Q: The target is a FERM domain-containing protein from Rhabditida.

Target sequence: MTRNPSGSSCARGWILLSLCLGCFTPTDRFLPYLQCFIRQTCPAGRFAEYIESKLKRTLSNGTRNYPPNSVEIQASKMRKPVSIHITFMDGTIITVCVDSATTSREICDELAECISLKDSFGFSLYITYFDKVVSLGCGMDHIMDAISQCEQYATETAKEVVNPLWRFFYRKEIFSPWHDPR

Starting nanobody, numbered sequentially: QVQLVESGGGSVQAGGSLRLSCAASGSLDSFRAMAWFRQAPGKGREGVAVIAGTPEYADAVKGRFTISQDNAKNTLYLQMNSLKPEDTAMYYCAATNRVVAEERIFNPSRYQYWGQGTQVTVSS

Predicted structure:
């Protein structure tokens, strides 16, 4: 793709590339060619800017373990960030902007500041879906992998898609019979 | 390290327009949020406009100011139209690599990097 040809198949190709680069790192040898290709052939600077931003994030935070989920696909089509709601134990809800590369640590750092924690030891980000509760920690796990796991679970068990399919919580770690630690 | 340098300030009559620029020494798209803040004499810094994916504006400037960025030039802009005397302030460019809750994007404590500021003066 050396010029911006008219047609929807060209736009779909660029959206697919952006999804891939939001999740997977290219090799060090391939990276300069890819960057040059994006700058030279992407239609209008808006696509190139968006893709380069995603690539930089992925290079910084590492490769995902799961392919893009439905939330990421919609965000790429609209070129908008993803907002997620995180619920605290007292019912307070905080909204954060995330991308395909966002880790649990990046979110936990802001959440600890929101409640003025001096020591965040023992606190963790959780996701819940159906009857499952999964600890995401506050480390290098990608939060979008958790959503992808949720969608895969719903598909594999033929369960009805509900809204919301998943919810995020931030709380001190506890052990319970319904807790599904990884 | 990261450096932010503002320009484009100046004096203008009420109803006029100015465009502020903020040149970054690093790539603009490496920041999770970039913002314009302003400080009138004797007052604290207040948020004017933020871009963290999408643009957001303080109520006082909504509809008159537009924040944008040009990654090719590594520059953040603030287009200021229909300027009023109460817009007179030192304008600062700011940026952060931290995740920031949407409820706190206008809080200056959440921004790690700051420019020196550029003066905007609007006369009656």
């Amino acid at each position: 793709m050396t010029r911006n040809p008219s047609g929807s198949s060209c736009a779909r190709g660029w959206i697919l590339l952006s999804l891939c680069l939001g999740c997977f790192t290219p090799t060090d040898r391939f990276l300069p060619y890819l960057q040059c290709f994006i700058r030279q052939t992407c239609p209008a600077g808006r696509f190139a800017e968006y893709i380069e931003s995603k690539l930089k994030r992925t290079l910084s935070n590492g490769t995902r373990n799961y392919p893009p989920n439905s939330v990421e696909i919609q965000a790429s089509k609209m070129r908008k960030p993803v907002s997620i709601h995180i619920t605290f134990m007292d019912g307070t809800i905080i909204t954060v902007c995330v991308d395909s590369a966002t880790t649990s640590r990046e979110i936990c750092d802001e959440l600890a500041e929101c409640i003025s924690l001096k020591d965040s030891f023992g606190f963790s980000l959780y996701i819940t879906y159906f009857d499952k509760v999964v600890s995401l920690g506050c480390g290098m796990d990608h939060i979008m992998d958790a959503i992808s796991q949720c969608e895969q679970y719903a598909t594999e068990t033929a369960k009805e898609v509900v809204n919301p399919l998943w919810r995020f919580f931030y709380r001190k770690e506890i052990f319970s019979p319904w807790h599904d630690p990884r | 390290q990261v450096q932010l340098v503002e320009s484009g300030g100046g004096s203008v009559q009420a109803g006029g327009s100015l465009r502020l620029s903020c040149a970054a020494s690093g790539s603009l798209d490496s920041f999770r949020a970039m913002a314009w803040f302003r400080q009138a004499p004797g007052k604290g810094r207040e948020g004017v406009a933020v871009i963290a994916g999408t643009p957001e504006y303080a109520d006082a400037v909504k509809g008159r100011f537009t924040i944008s960025q040009d990654n090719a030039k590594n520059t953040l802009y603030l287009q200021m139209n229909s300027l009023k005397p109460e817009d007179t302030a030192m304008y600062y460019c700011a940026a952060t690599n931290r995740v920031v809750a949407e409820e706190r994007i206008f809080n200056p404590s959440r921004y790690q990097y700051w420019g020196q500021g550029t003066q905007v003066t609007v006369s009656s």

A: All structures and binding outcomes here come from computation, not from measurement.

Q: What does D29R/E102M do to the nanobody?

A: This mutant is predicted to bind worse. In the starting design, CDR1's D29 rests against target S53, while CDR3's E102 hydrogen-bonds to target S83 and pairs backbones with strand residue T95. The mutant has no reliable modelled pose, so its contacts are unknown and neither substitution can be singled out.

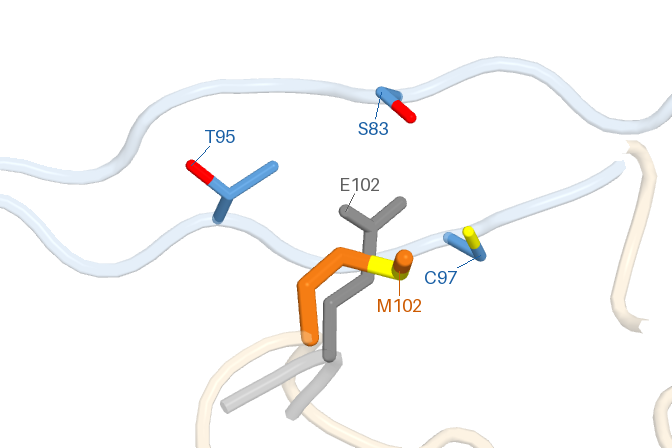
E102M near target S83, T95 and C97, with the old side chain gray, the new one orange and target residues blue. Here and below, any dashes link polar atoms that lie close in one sampled model; a bond that most other predictions lack is treated as absent in the text.

Q: And S30N/V99P?

A: It ranks lower than the starting design. The binder shifts, and CDR1 residue 30 trades contact with target K56 for hydrogen bonds to S53 and the E49 backbone. In CDR3, valine lay against target V96, E106 and E110, whereas proline meets E106 and I107. Proline may fit this surface poorly, though both substitutions could contribute.

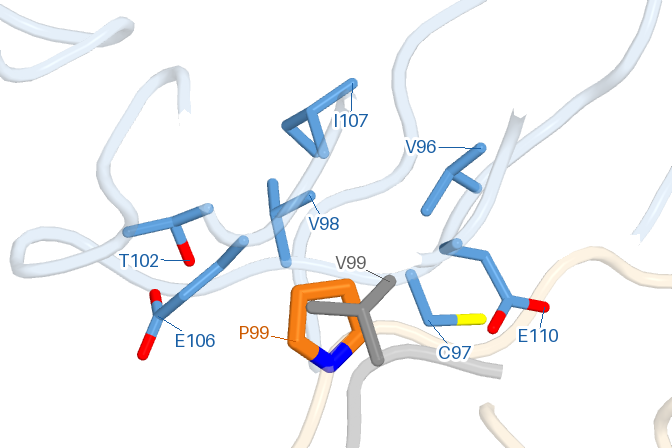
V99P among target V96, V98, E106, I107 and E110.

Q: How does S27D/R104T fare?

A: Predicted affinity is lower. CDR1's S27 only grazes target K56, but CDR3's R104 forms a salt bridge with target E110 and lies against C114. Threonine cannot supply that positive charge, a plausible cost, although no dependable pose emerges to check it.

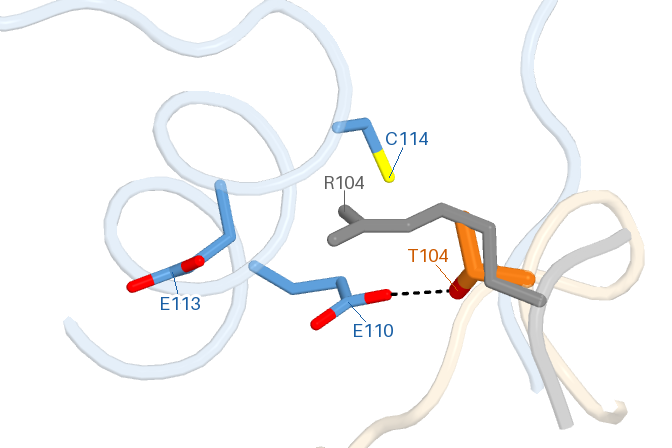
R104T beside target E110, E113 and C114.

Q: What about E102G alone?

A: It is expected to reduce affinity sharply, and its pose is uncertain. Glycine removes the side chain that lay on target T95 and could reach S83. Its flexibility may also loosen the backbone pairing with T95.

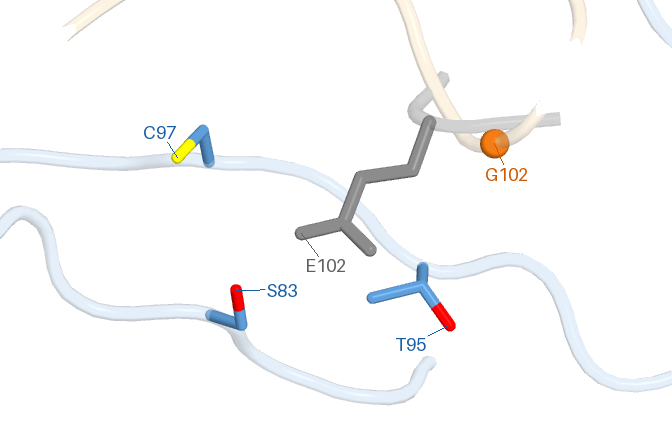
E102G laid onto the earlier pose, near target S83, T95 and C97.

Q: What happens with R32I?

A: It is predicted to bind far better and becomes the best design so far. In CDR1, arginine made a salt bridge with target E106 and a hydrogen bond to the C97 backbone, but sat near the like charge of R57. Isoleucine instead nestles against target C97 and V98, so the gain probably reflects nonpolar packing and relief from repulsion. The binder also repositions: its S25 backbone bonds to target R46 and its S27 meets E49 and Y50, while its T54 leaves P81.

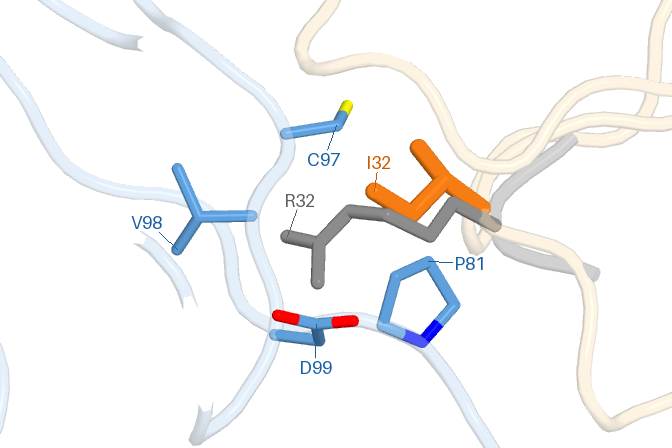
R32I near target P81, C97, V98 and D99, with the old binder laid onto the new pose.

Q: With I32 in place, what does S27D/D29N do?

A: It ranks about the same and is not kept. The salt bridge to target R79 passes from binder position 29 to 27, which still touches target E49 and Y50. Relocating the charge within CDR1 may simply exchange equivalent interactions.

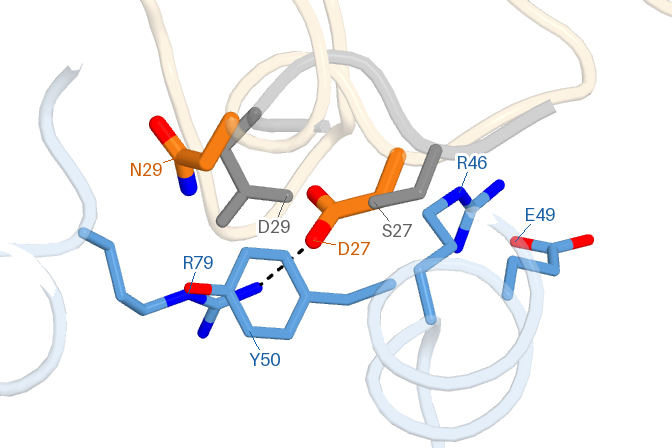
S27D/D29N beside target R46, E49, Y50 and R79.

Q: And S27N/S30F?

A: This pair is expected to reduce affinity. N27 keeps contact with target Y50 but loses E49. F30 lies against target Y50 and S53 without serine's hydrogen bond to S53, and binder S25 loses its bond to R46. The added bulk apparently fails to repay those losses.

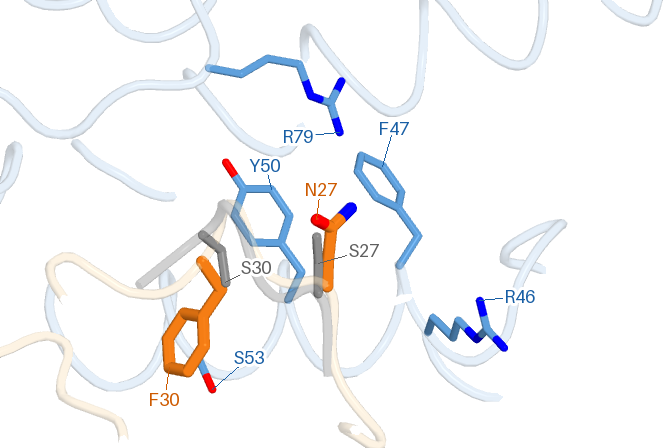
S27N/S30F near target R46, Y50, S53 and R79, with the old binder laid onto the new pose.

Q: What does D29S change?

A: Predicted affinity is essentially unchanged, so D29 stays. Serine still touches target Y50 and R79, and a hydrogen bond to R79 replaces the salt bridge. A negative charge seems dispensable here.

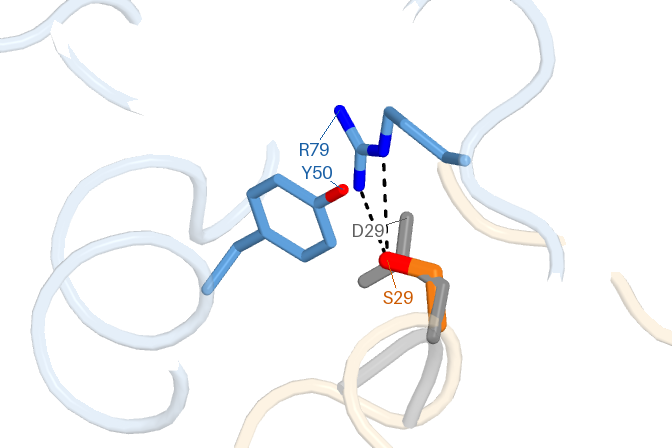
D29S beside target Y50 and R79.

Q: How about V100I/E103I in CDR3?

A: It is expected to enhance affinity, and both substitutions carry forward. Position 100 keeps its backbone pairing with target C97. At 103, glutamate touched target C114, whereas isoleucine reaches both I94 and C114. A nonpolar side chain plausibly suits that hydrophobic patch, though its effect is not separated from that of V100I.

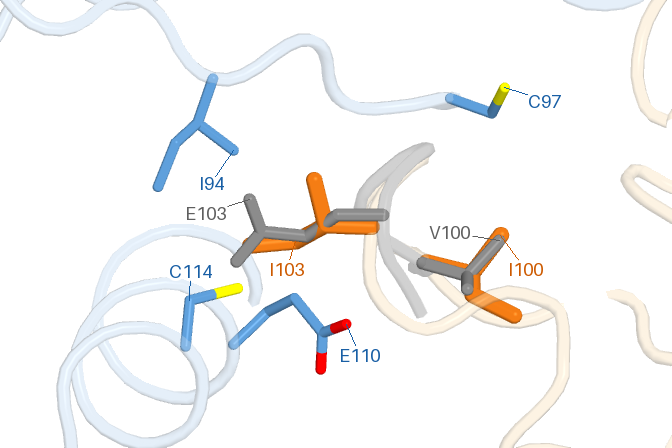
V100I/E103I with target I94, C97, E110 and C114.

Q: What comes of S30T/A101V?

A: It ranks far lower than the best design so far. T30 adds contact with target S53. In CDR3, A101 touched target E110 and bonded to it through the backbone. Valine loses that bond and extends to target I94 and C114, while binder I103 loses I94. Crowding by valine is a reasonable but unproven explanation.

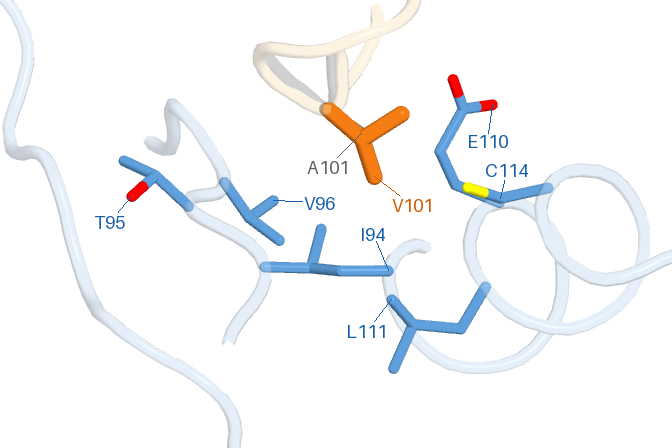
A101V among target I94, V96, E110, L111 and C114.

Q: And I32L/N97T?

A: Predicted affinity is higher, making this the best design so far. Leucine retains target C97 and V98 but gives up D99, and framework N71 gains contact with target R79. Binder residue 97, in CDR3, only skims target S53 and R57 before and after. These small differences do not clearly explain the gain.

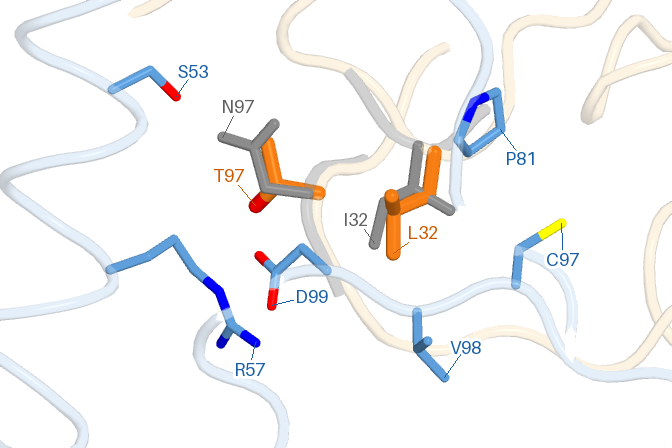
I32L/N97T near target S53, R57, C97, V98 and D99.

Q: What does G53D/T97W do?

A: It is predicted to bind much worse. CDR2's G53 scarcely reached target K80 and P81, whereas aspartate hydrogen-bonds to S83, and tryptophan now presses on target S53. The added contacts do not account for the drop, though either larger residue might strain the fit.

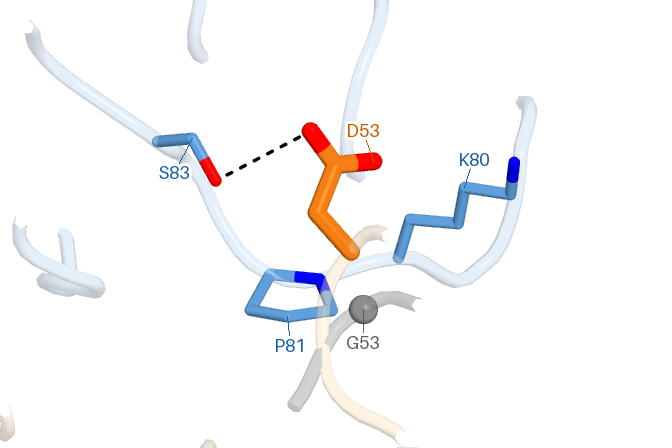
G53D near target K80, P81 and S83.

Q: What about V99N?

A: It ranks far lower, with no trustworthy pose. Valine sits against target V98, T102, E106 and E110. Asparagine is similar in size but polar, so it probably pays for shedding water without replacing valine's packing.

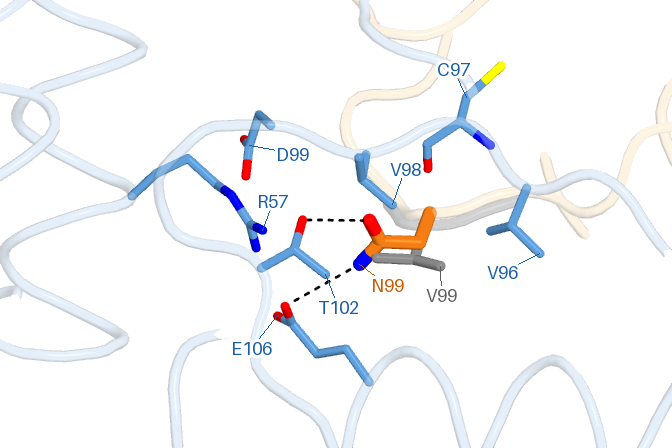
V99N among target V96, V98, T102 and E106.

Q: And L32Y/I103F?

A: Predicted affinity is much lower, and the mutant cannot be placed with confidence. L32 fits against target C97 and V98, and I103 against I94 and C114. Aromatic rings may be too bulky for one or both sites.

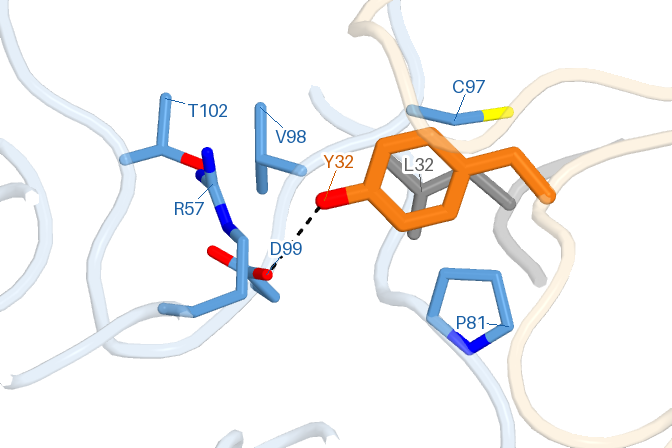
L32Y near target R57, P81, C97, V98 and D99.

Q: How does S30G/E102Y compare?

A: It is predicted to bind worse. Residue 30 is marginal to the interface either way, and tyrosine preserves glutamate's packing and backbone pairing with target T95. Binder V99 loses target V98, which may matter, but the contacts leave the cause unclear.

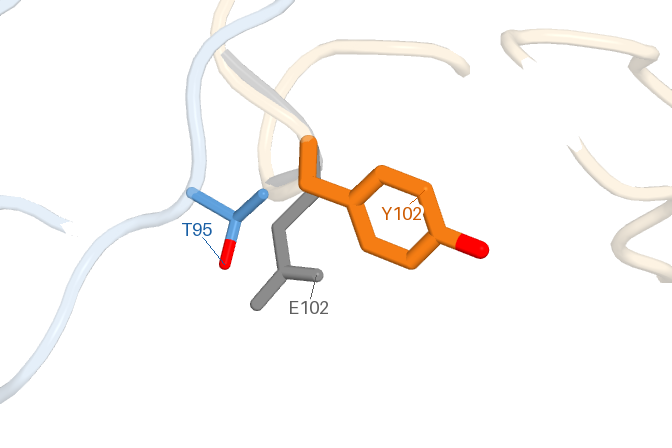
E102Y beside target T95.

Q: Which design ranks highest overall?

A: The one carrying R32L/N97T/V100I/E103I. It is predicted to bind far better than the starting nanobody, and its modelled interface is confident.

Final sequence: QVQLVESGGGSVQAGGSLRLSCAASGSLDSFLAMAWFRQAPGKGREGVAVIAGTPEYADAVKGRFTISQDNAKNTLYLQMNSLKPEDTAMYYCAATTRVIAEIRIFNPSRYQYWGQGTQVTVSS

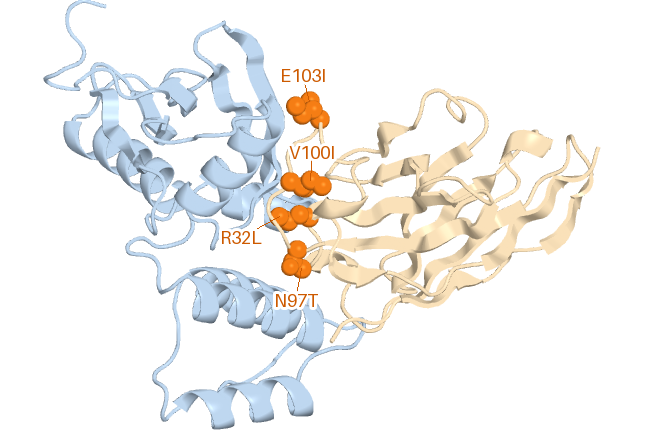
The final complex, with the target pale blue, the binder pale orange and side chains that differ from the start as orange spheres.

Q: What does this target want from a binder?

A: The predictions favor a CDR3 that pairs its backbone with the target's strand, position 100 with C97 and 102 with T95, surrounded by aliphatic side chains. These are leucine or isoleucine at 32 against target C97 and V98, valine at 99 against V98 and the neighboring helix, and isoleucine at 103 against I94 and C114. The favored design keeps a small alanine at 101, with arginines at 104 and 110 pairing with target E110. Its CDR1 meets target Y50 and R79, where some small polar residues are interchangeable, and its framework backbone at 24 and 25 bonds to R46.

The clearest things to avoid are arginine at 32, asparagine at 99 and glycine at 102. Proline at 99, valine at 101, threonine at 104, aspartate at 53 and aromatics at 30, 32, 97, 102 or 103 also appear in lower-ranking mutants, but only alongside another substitution, so those warnings are less certain.